Researcher: The binder covers a patch of helices and loops on a DUF4174 domain-containing protein from Paracoccaceae, where tryptophan and leucine side chains lie beside charged ones.

The target sequence is: MKPLQILALAAFLPLSALAETPAPEGPGPVEAHGFTLAQFLWAKRPVVVFADTEADPNFIRQMEMIAARLDFLDERDVIVIFDTSPDDPSEIRRTLHPRGFSLVILDKDGQVKLRKPLPWDVREIGRAIDKFPLRRDELLERNPAGR

The starting minibinder, 75 residues long, is: GITREQVINLLKFLRKKAKRPEVEEVIDQALAWAESPEIRKNPPRGIRLFRKILPAFGHKPIQADFSRKIIRQLQ

How do they meet?

Modeller: The binder's N9, L10 and F13 in helix 1, and I62, Q63 and F66 in helix 5, surround target W42. Every structure and outcome here is a computed prediction, plausible but unconfirmed by measurement. Each round is compared with the best design so far.

Researcher: What do F13->I and F66->W do together?

Modeller: They rank far worse. Both phenylalanines touch target W42, with F13 also against target K108 and F66 against target L41. The variant has no reliable placement, and neither swap can be blamed alone.

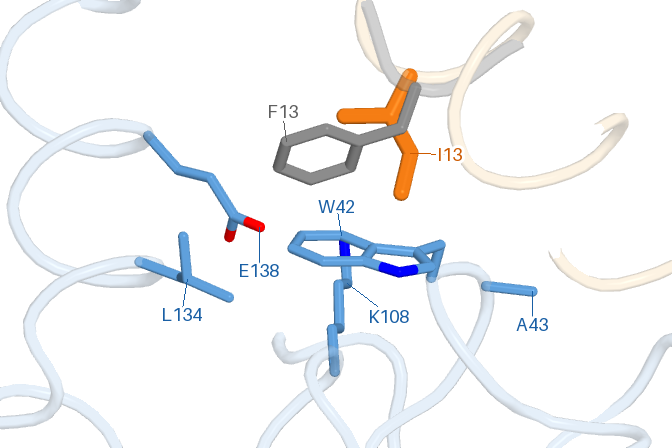
F13->I, overlaid on the earlier pose, with the old side chain gray, the new one orange, and target W42, K108 and E138 blue. Only one of the repeated predictions is pictured each time, with dashes for its possible hydrogen bonds; the text follows the consensus of the predictions, so the two can differ.

Researcher: And L10->F with Q63->P?

Modeller: That pair is predicted to destabilize the complex greatly. Both original residues rest on target W42, and afterwards the docking is uncertain. Proline may disrupt helix 5, or phenylalanine may crowd the site.

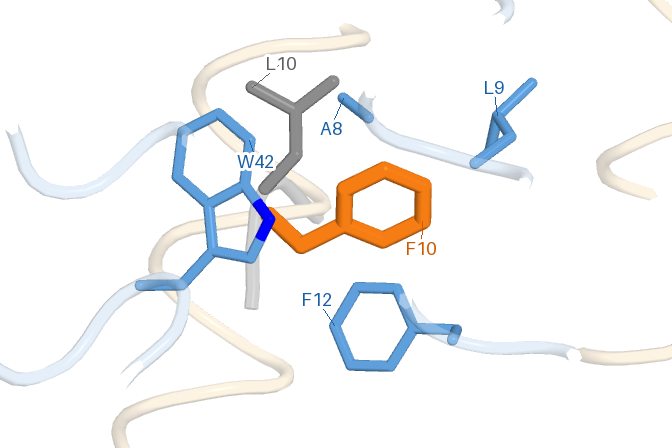
L10->F with target A8, L9, F12 and W42.

Researcher: What about I62->L alone?

Modeller: It ranks far worse. I62 nestles among target W42, D109 and L134, whereas the leucine variant finds no dependable fit. The side chains are equal in size, so the position of the branch probably matters.

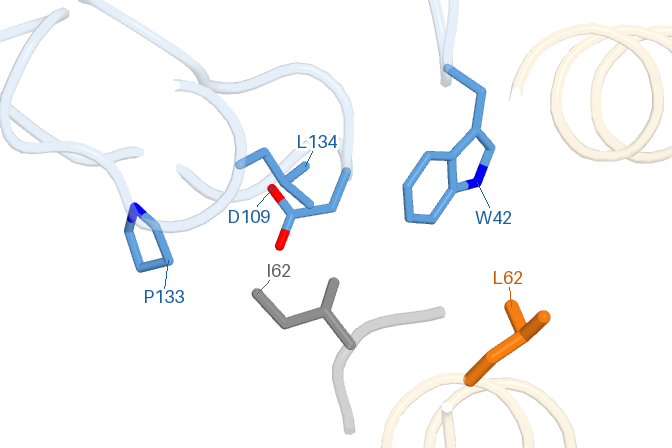
I62->L, overlaid on the earlier pose, with target W42, D109, P133 and L134.

Researcher: How does N9->D fare?

Modeller: The swap is predicted to destabilize the complex severely. N9 touches target W42 and hydrogen-bonds to the backbone of target L41. The variant's contacts are uncertain, but aspartate adds a charge and cannot donate that bond, either of which could hurt.

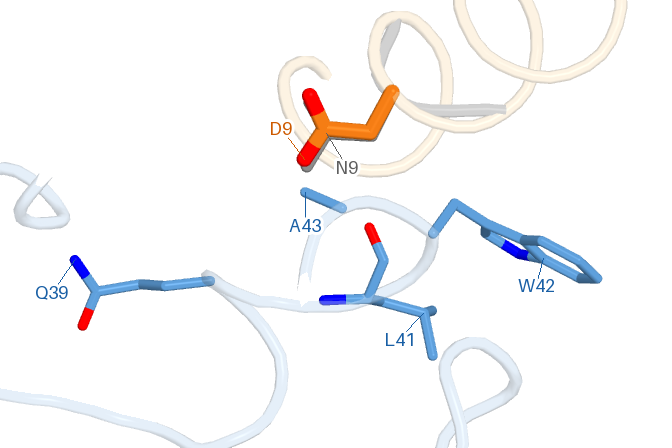
N9->D, overlaid on the earlier pose, with target L41, W42 and A43.

Researcher: What happens with F13->Y?

Modeller: It ranks far better and becomes the best design so far. The ring stays against target W42 and K108, and now also touches and hydrogen-bonds to target E138. The hydroxyl likely adds a polar anchor without sacrificing aromatic packing.

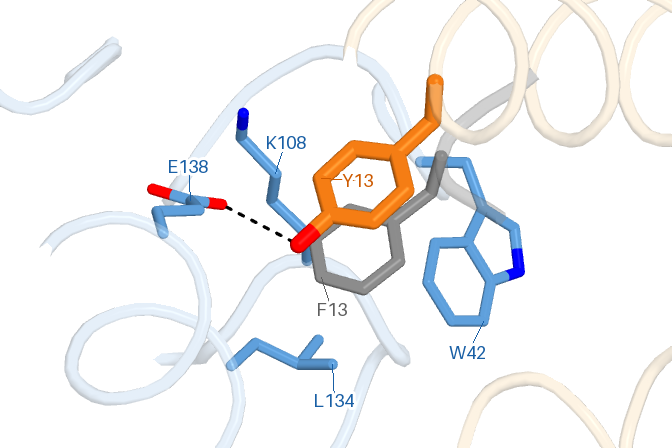
F13->Y with target W42, K108, L134 and E138.

Researcher: From there, what about I2->V with Y13->R?

Modeller: This round ranks far worse. I2, in a binder loop, only grazes target A11 and F12, so losing the tyrosine's packing and hydrogen bond seems the likelier cause. However, the swaps come together, and the variant cannot be placed reliably.

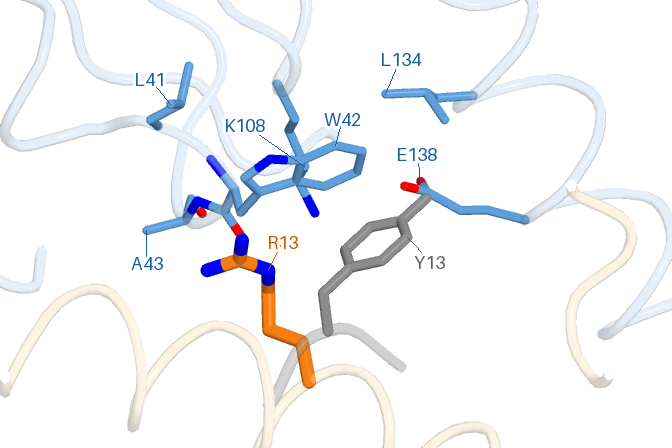
Y13->R, overlaid on the earlier pose, with target W42, K108 and E138.

Researcher: And E5->H, in helix 1?

Modeller: It ranks worse. E5 has no lasting contact, while histidine touches target Q39 and hydrogen-bonds to its backbone. The binder also shifts, which may cost more than the new contact provides.

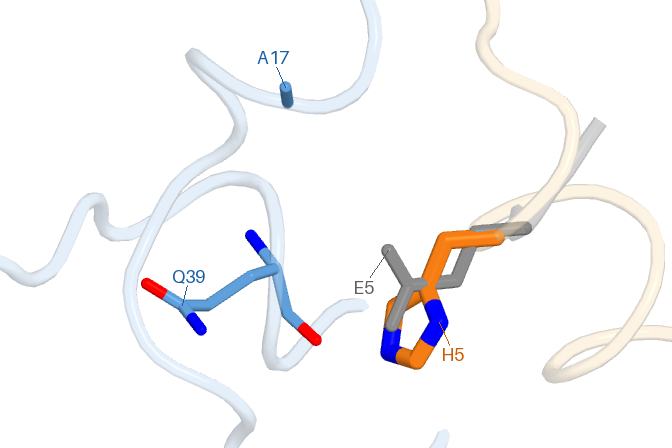
E5->H with target A17 and Q39.

Researcher: What do I39->V and Q63->Y do?

Modeller: They are predicted to destabilize the complex. In helix 3, valine only brushes target F12, where isoleucine sits snugly. Y63 retains contact with target W42 and L134 and hydrogen-bonds to target D137, but binder E5 now approaches the similarly charged target E20. Looser packing or repulsion might outweigh the added bond.

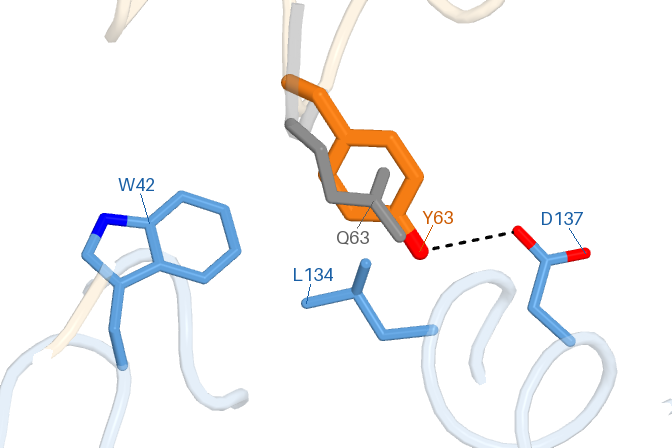
Q63->Y with target W42, L134 and D137.

Researcher: How about N9->F with P43->M?

Modeller: Together they rank far worse, with no trustworthy docked arrangement. Binder P43, in helix 4, has no regular partner on the target. Phenylalanine is bulky and cannot reproduce N9's bond to the target L41 backbone, though losing the proline could also alter the binder's shape.

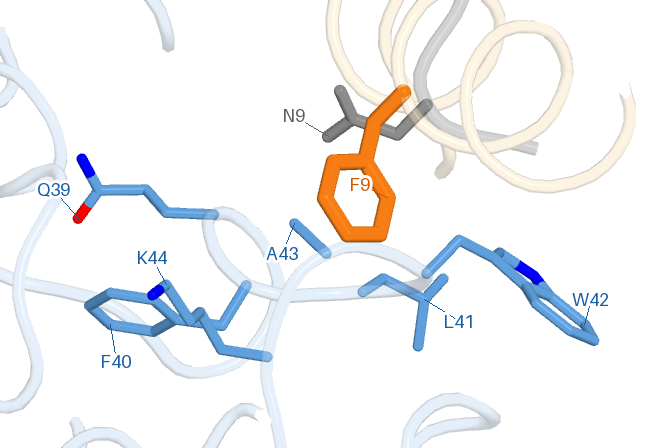
N9->F, overlaid on the earlier pose, with target L41, W42 and A43.

Researcher: And P43->V with Q73->V?

Modeller: These also rank far worse. Binder position 43 stays without steady contact. In helix 5, Q73 lies against target A8, A11 and F12, which valine fails to hold, and binder F66 loses target L41. That suggests a poorer seat for the helix, though neither swap is isolated.

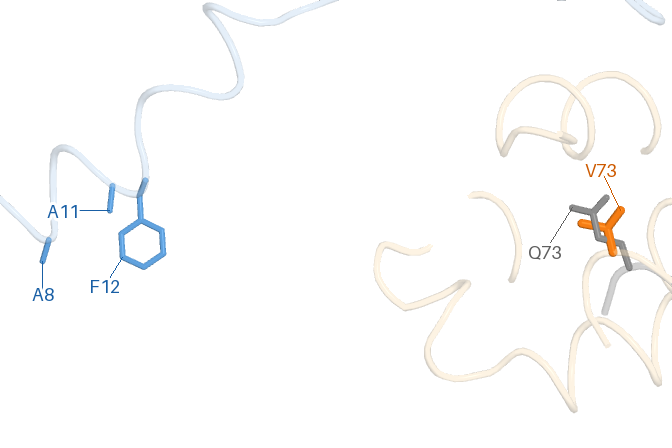
Q73->V with target A8, A11 and F12.

Researcher: What does L74->M do in that helix?

Modeller: It is predicted to destabilize the complex substantially. Leucine touches target F12, whereas methionine meets target A8. The binder moves and its F66 again leaves target L41, so the longer side chain may disturb packing some distance away.

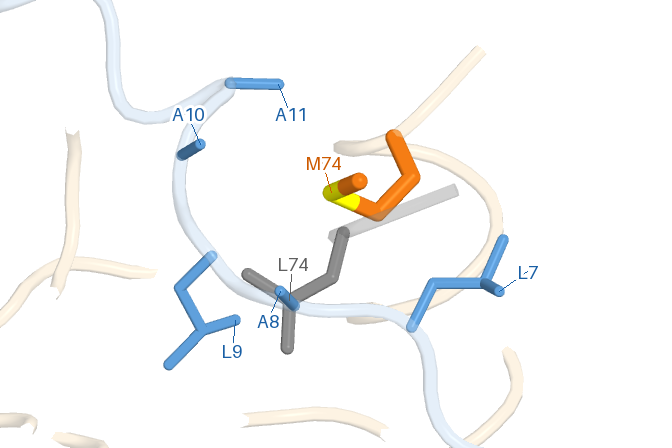
L74->M, with the old binder overlaid on the new pose, and target L7 through A11.

Researcher: What about I62->V?

Modeller: Valine ranks worse. In the best design so far, I62 touches target W42, D109, P133 and L134; valine loses P133, and the binder shifts. Taken with the leucine result, this suggests that both isoleucine's branching and its reach matter.

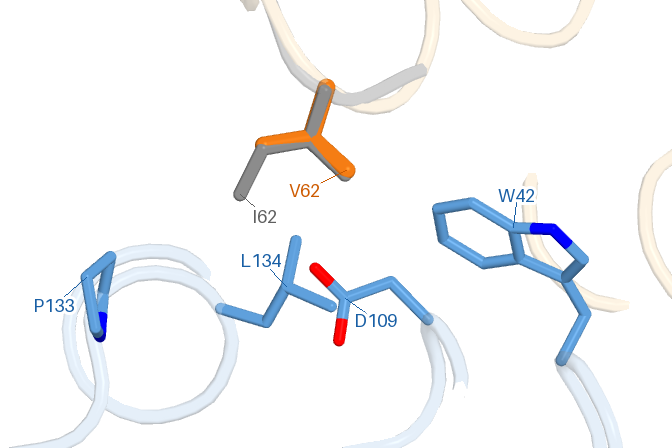
I62->V with target W42, D109, P133 and L134.

Researcher: How does Y13->Q fare?

Modeller: It ranks far worse. Tyrosine's contacts with target W42, K108 and E138 give way to an uncertain placement. Glutamine can form hydrogen bonds too, so polarity without the ring appears insufficient.

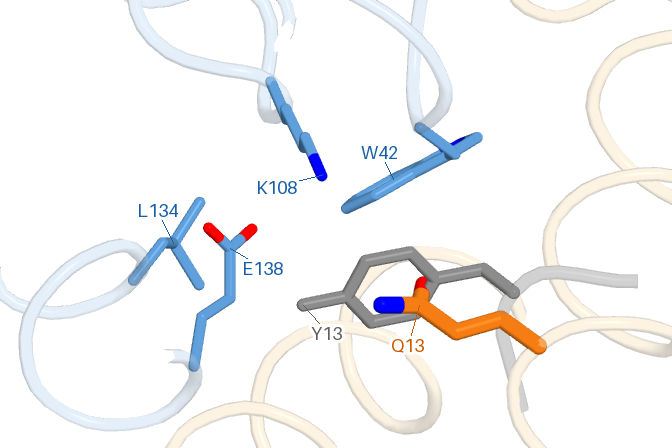
Y13->Q with target W42, K108, L134 and E138.

Researcher: And Q63->M?

Modeller: The ranking is essentially unchanged, and glutamine stays. Methionine keeps contact with target W42 but drops target L134, suggesting some latitude at this position.

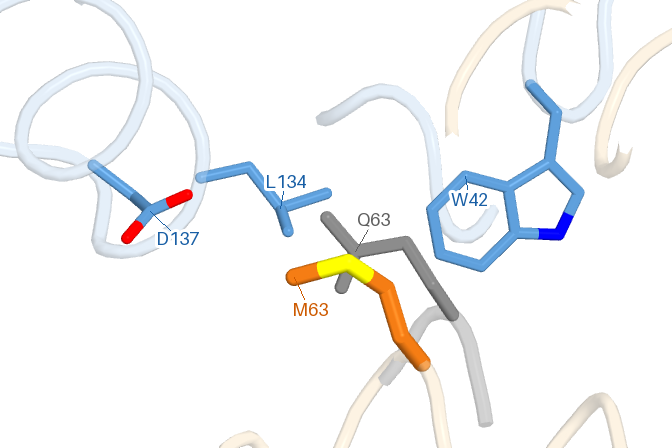
Q63->M with target W42, L134 and D137.

Researcher: What happens with Q6->N, in helix 1?

Modeller: It is predicted to destabilize the complex sharply. Asparagine still touches target L41 and adds a hydrogen bond to the backbone of target A38, but the binder is displaced. Perhaps the shorter side chain reaches its partners only in a less favorable arrangement.

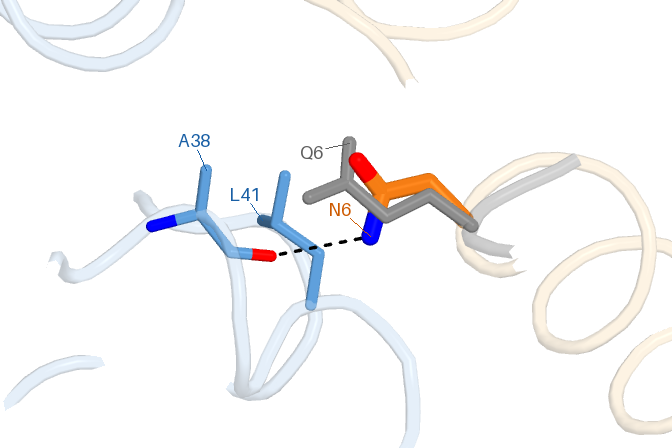
Q6->N, with the old binder overlaid on the new pose, and target A38 and L41.

Researcher: What about K17->R, in the same helix?

Modeller: This swap is predicted to stabilize the complex and is carried forward. Lysine touches target E141, while arginine lies against both target E138 and E141 and forms salt bridges with them. Its broad charged group seems to suit this acidic pair enough to offset the nearby positive charge of target K108.

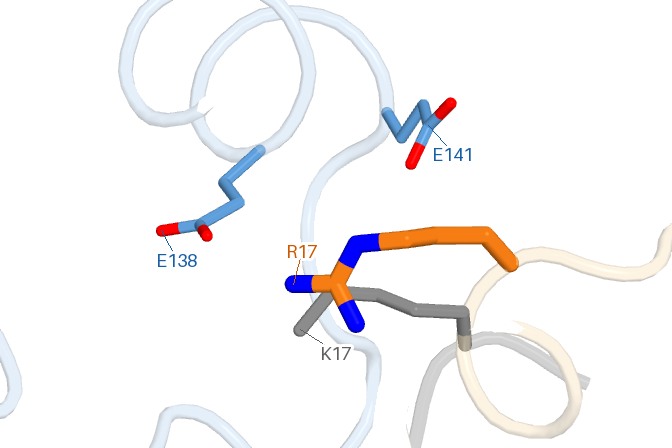
K17->R with target E138 and E141.

Researcher: And E5->L with L10->H?

Modeller: The pair ranks better, and both swaps are kept. L5 skims target Q39, where glutamate has no lasting contact, and H10 takes over leucine's place against target W42. Binder Q63 gains a hydrogen bond to target D137, while binder N9 loses its bond to the target L41 backbone. These contacts do not settle which swap helps.

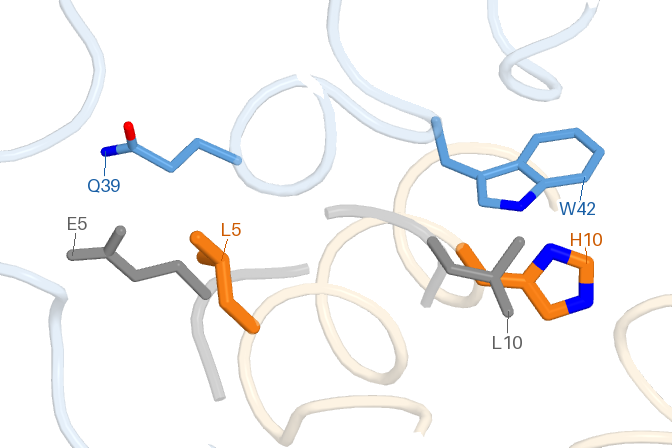
L10->H and E5->L with target Q39 and W42.

Researcher: Which design comes out best overall?

Modeller: The one carrying E5->L, L10->H, F13->Y and K17->R, which ranks far better than the start and has a confidently predicted interface.

Its sequence is: GITRLQVINHLKYLRKRAKRPEVEEVIDQALAWAESPEIRKNPPRGIRLFRKILPAFGHKPIQADFSRKIIRQLQ

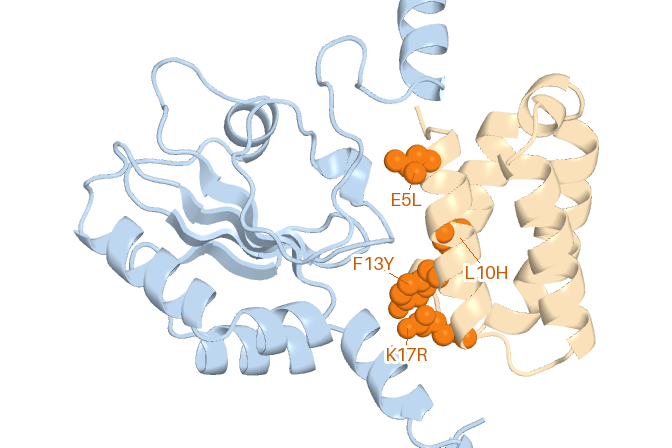
The whole final complex, with the target pale blue, the binder pale orange, and side chains that differ from the start as orange spheres.

Researcher: So what does this target want from a binder?

Modeller: The predictions favor close packing around target W42 from binder helices 1 and 5. Binder position 13 prefers tyrosine, whose ring packs while its hydroxyl bonds to target E138. Position 62 prefers isoleucine's particular shape, and position 17 an arginine spanning target E138 and E141. The binder's neutral amides Q6 and N9, with H10, Q63 and F66, complete the cover around target L41 and W42, and position 63 also accepts methionine.

The predictions argue against removing the ring at binder position 13, reshaping 62, shortening 6, placing an acid at 9, or disturbing the end of helix 5 so that F66 leaves target L41. An added hydrogen bond is no guarantee of a better rank, especially when the binder shifts as it forms.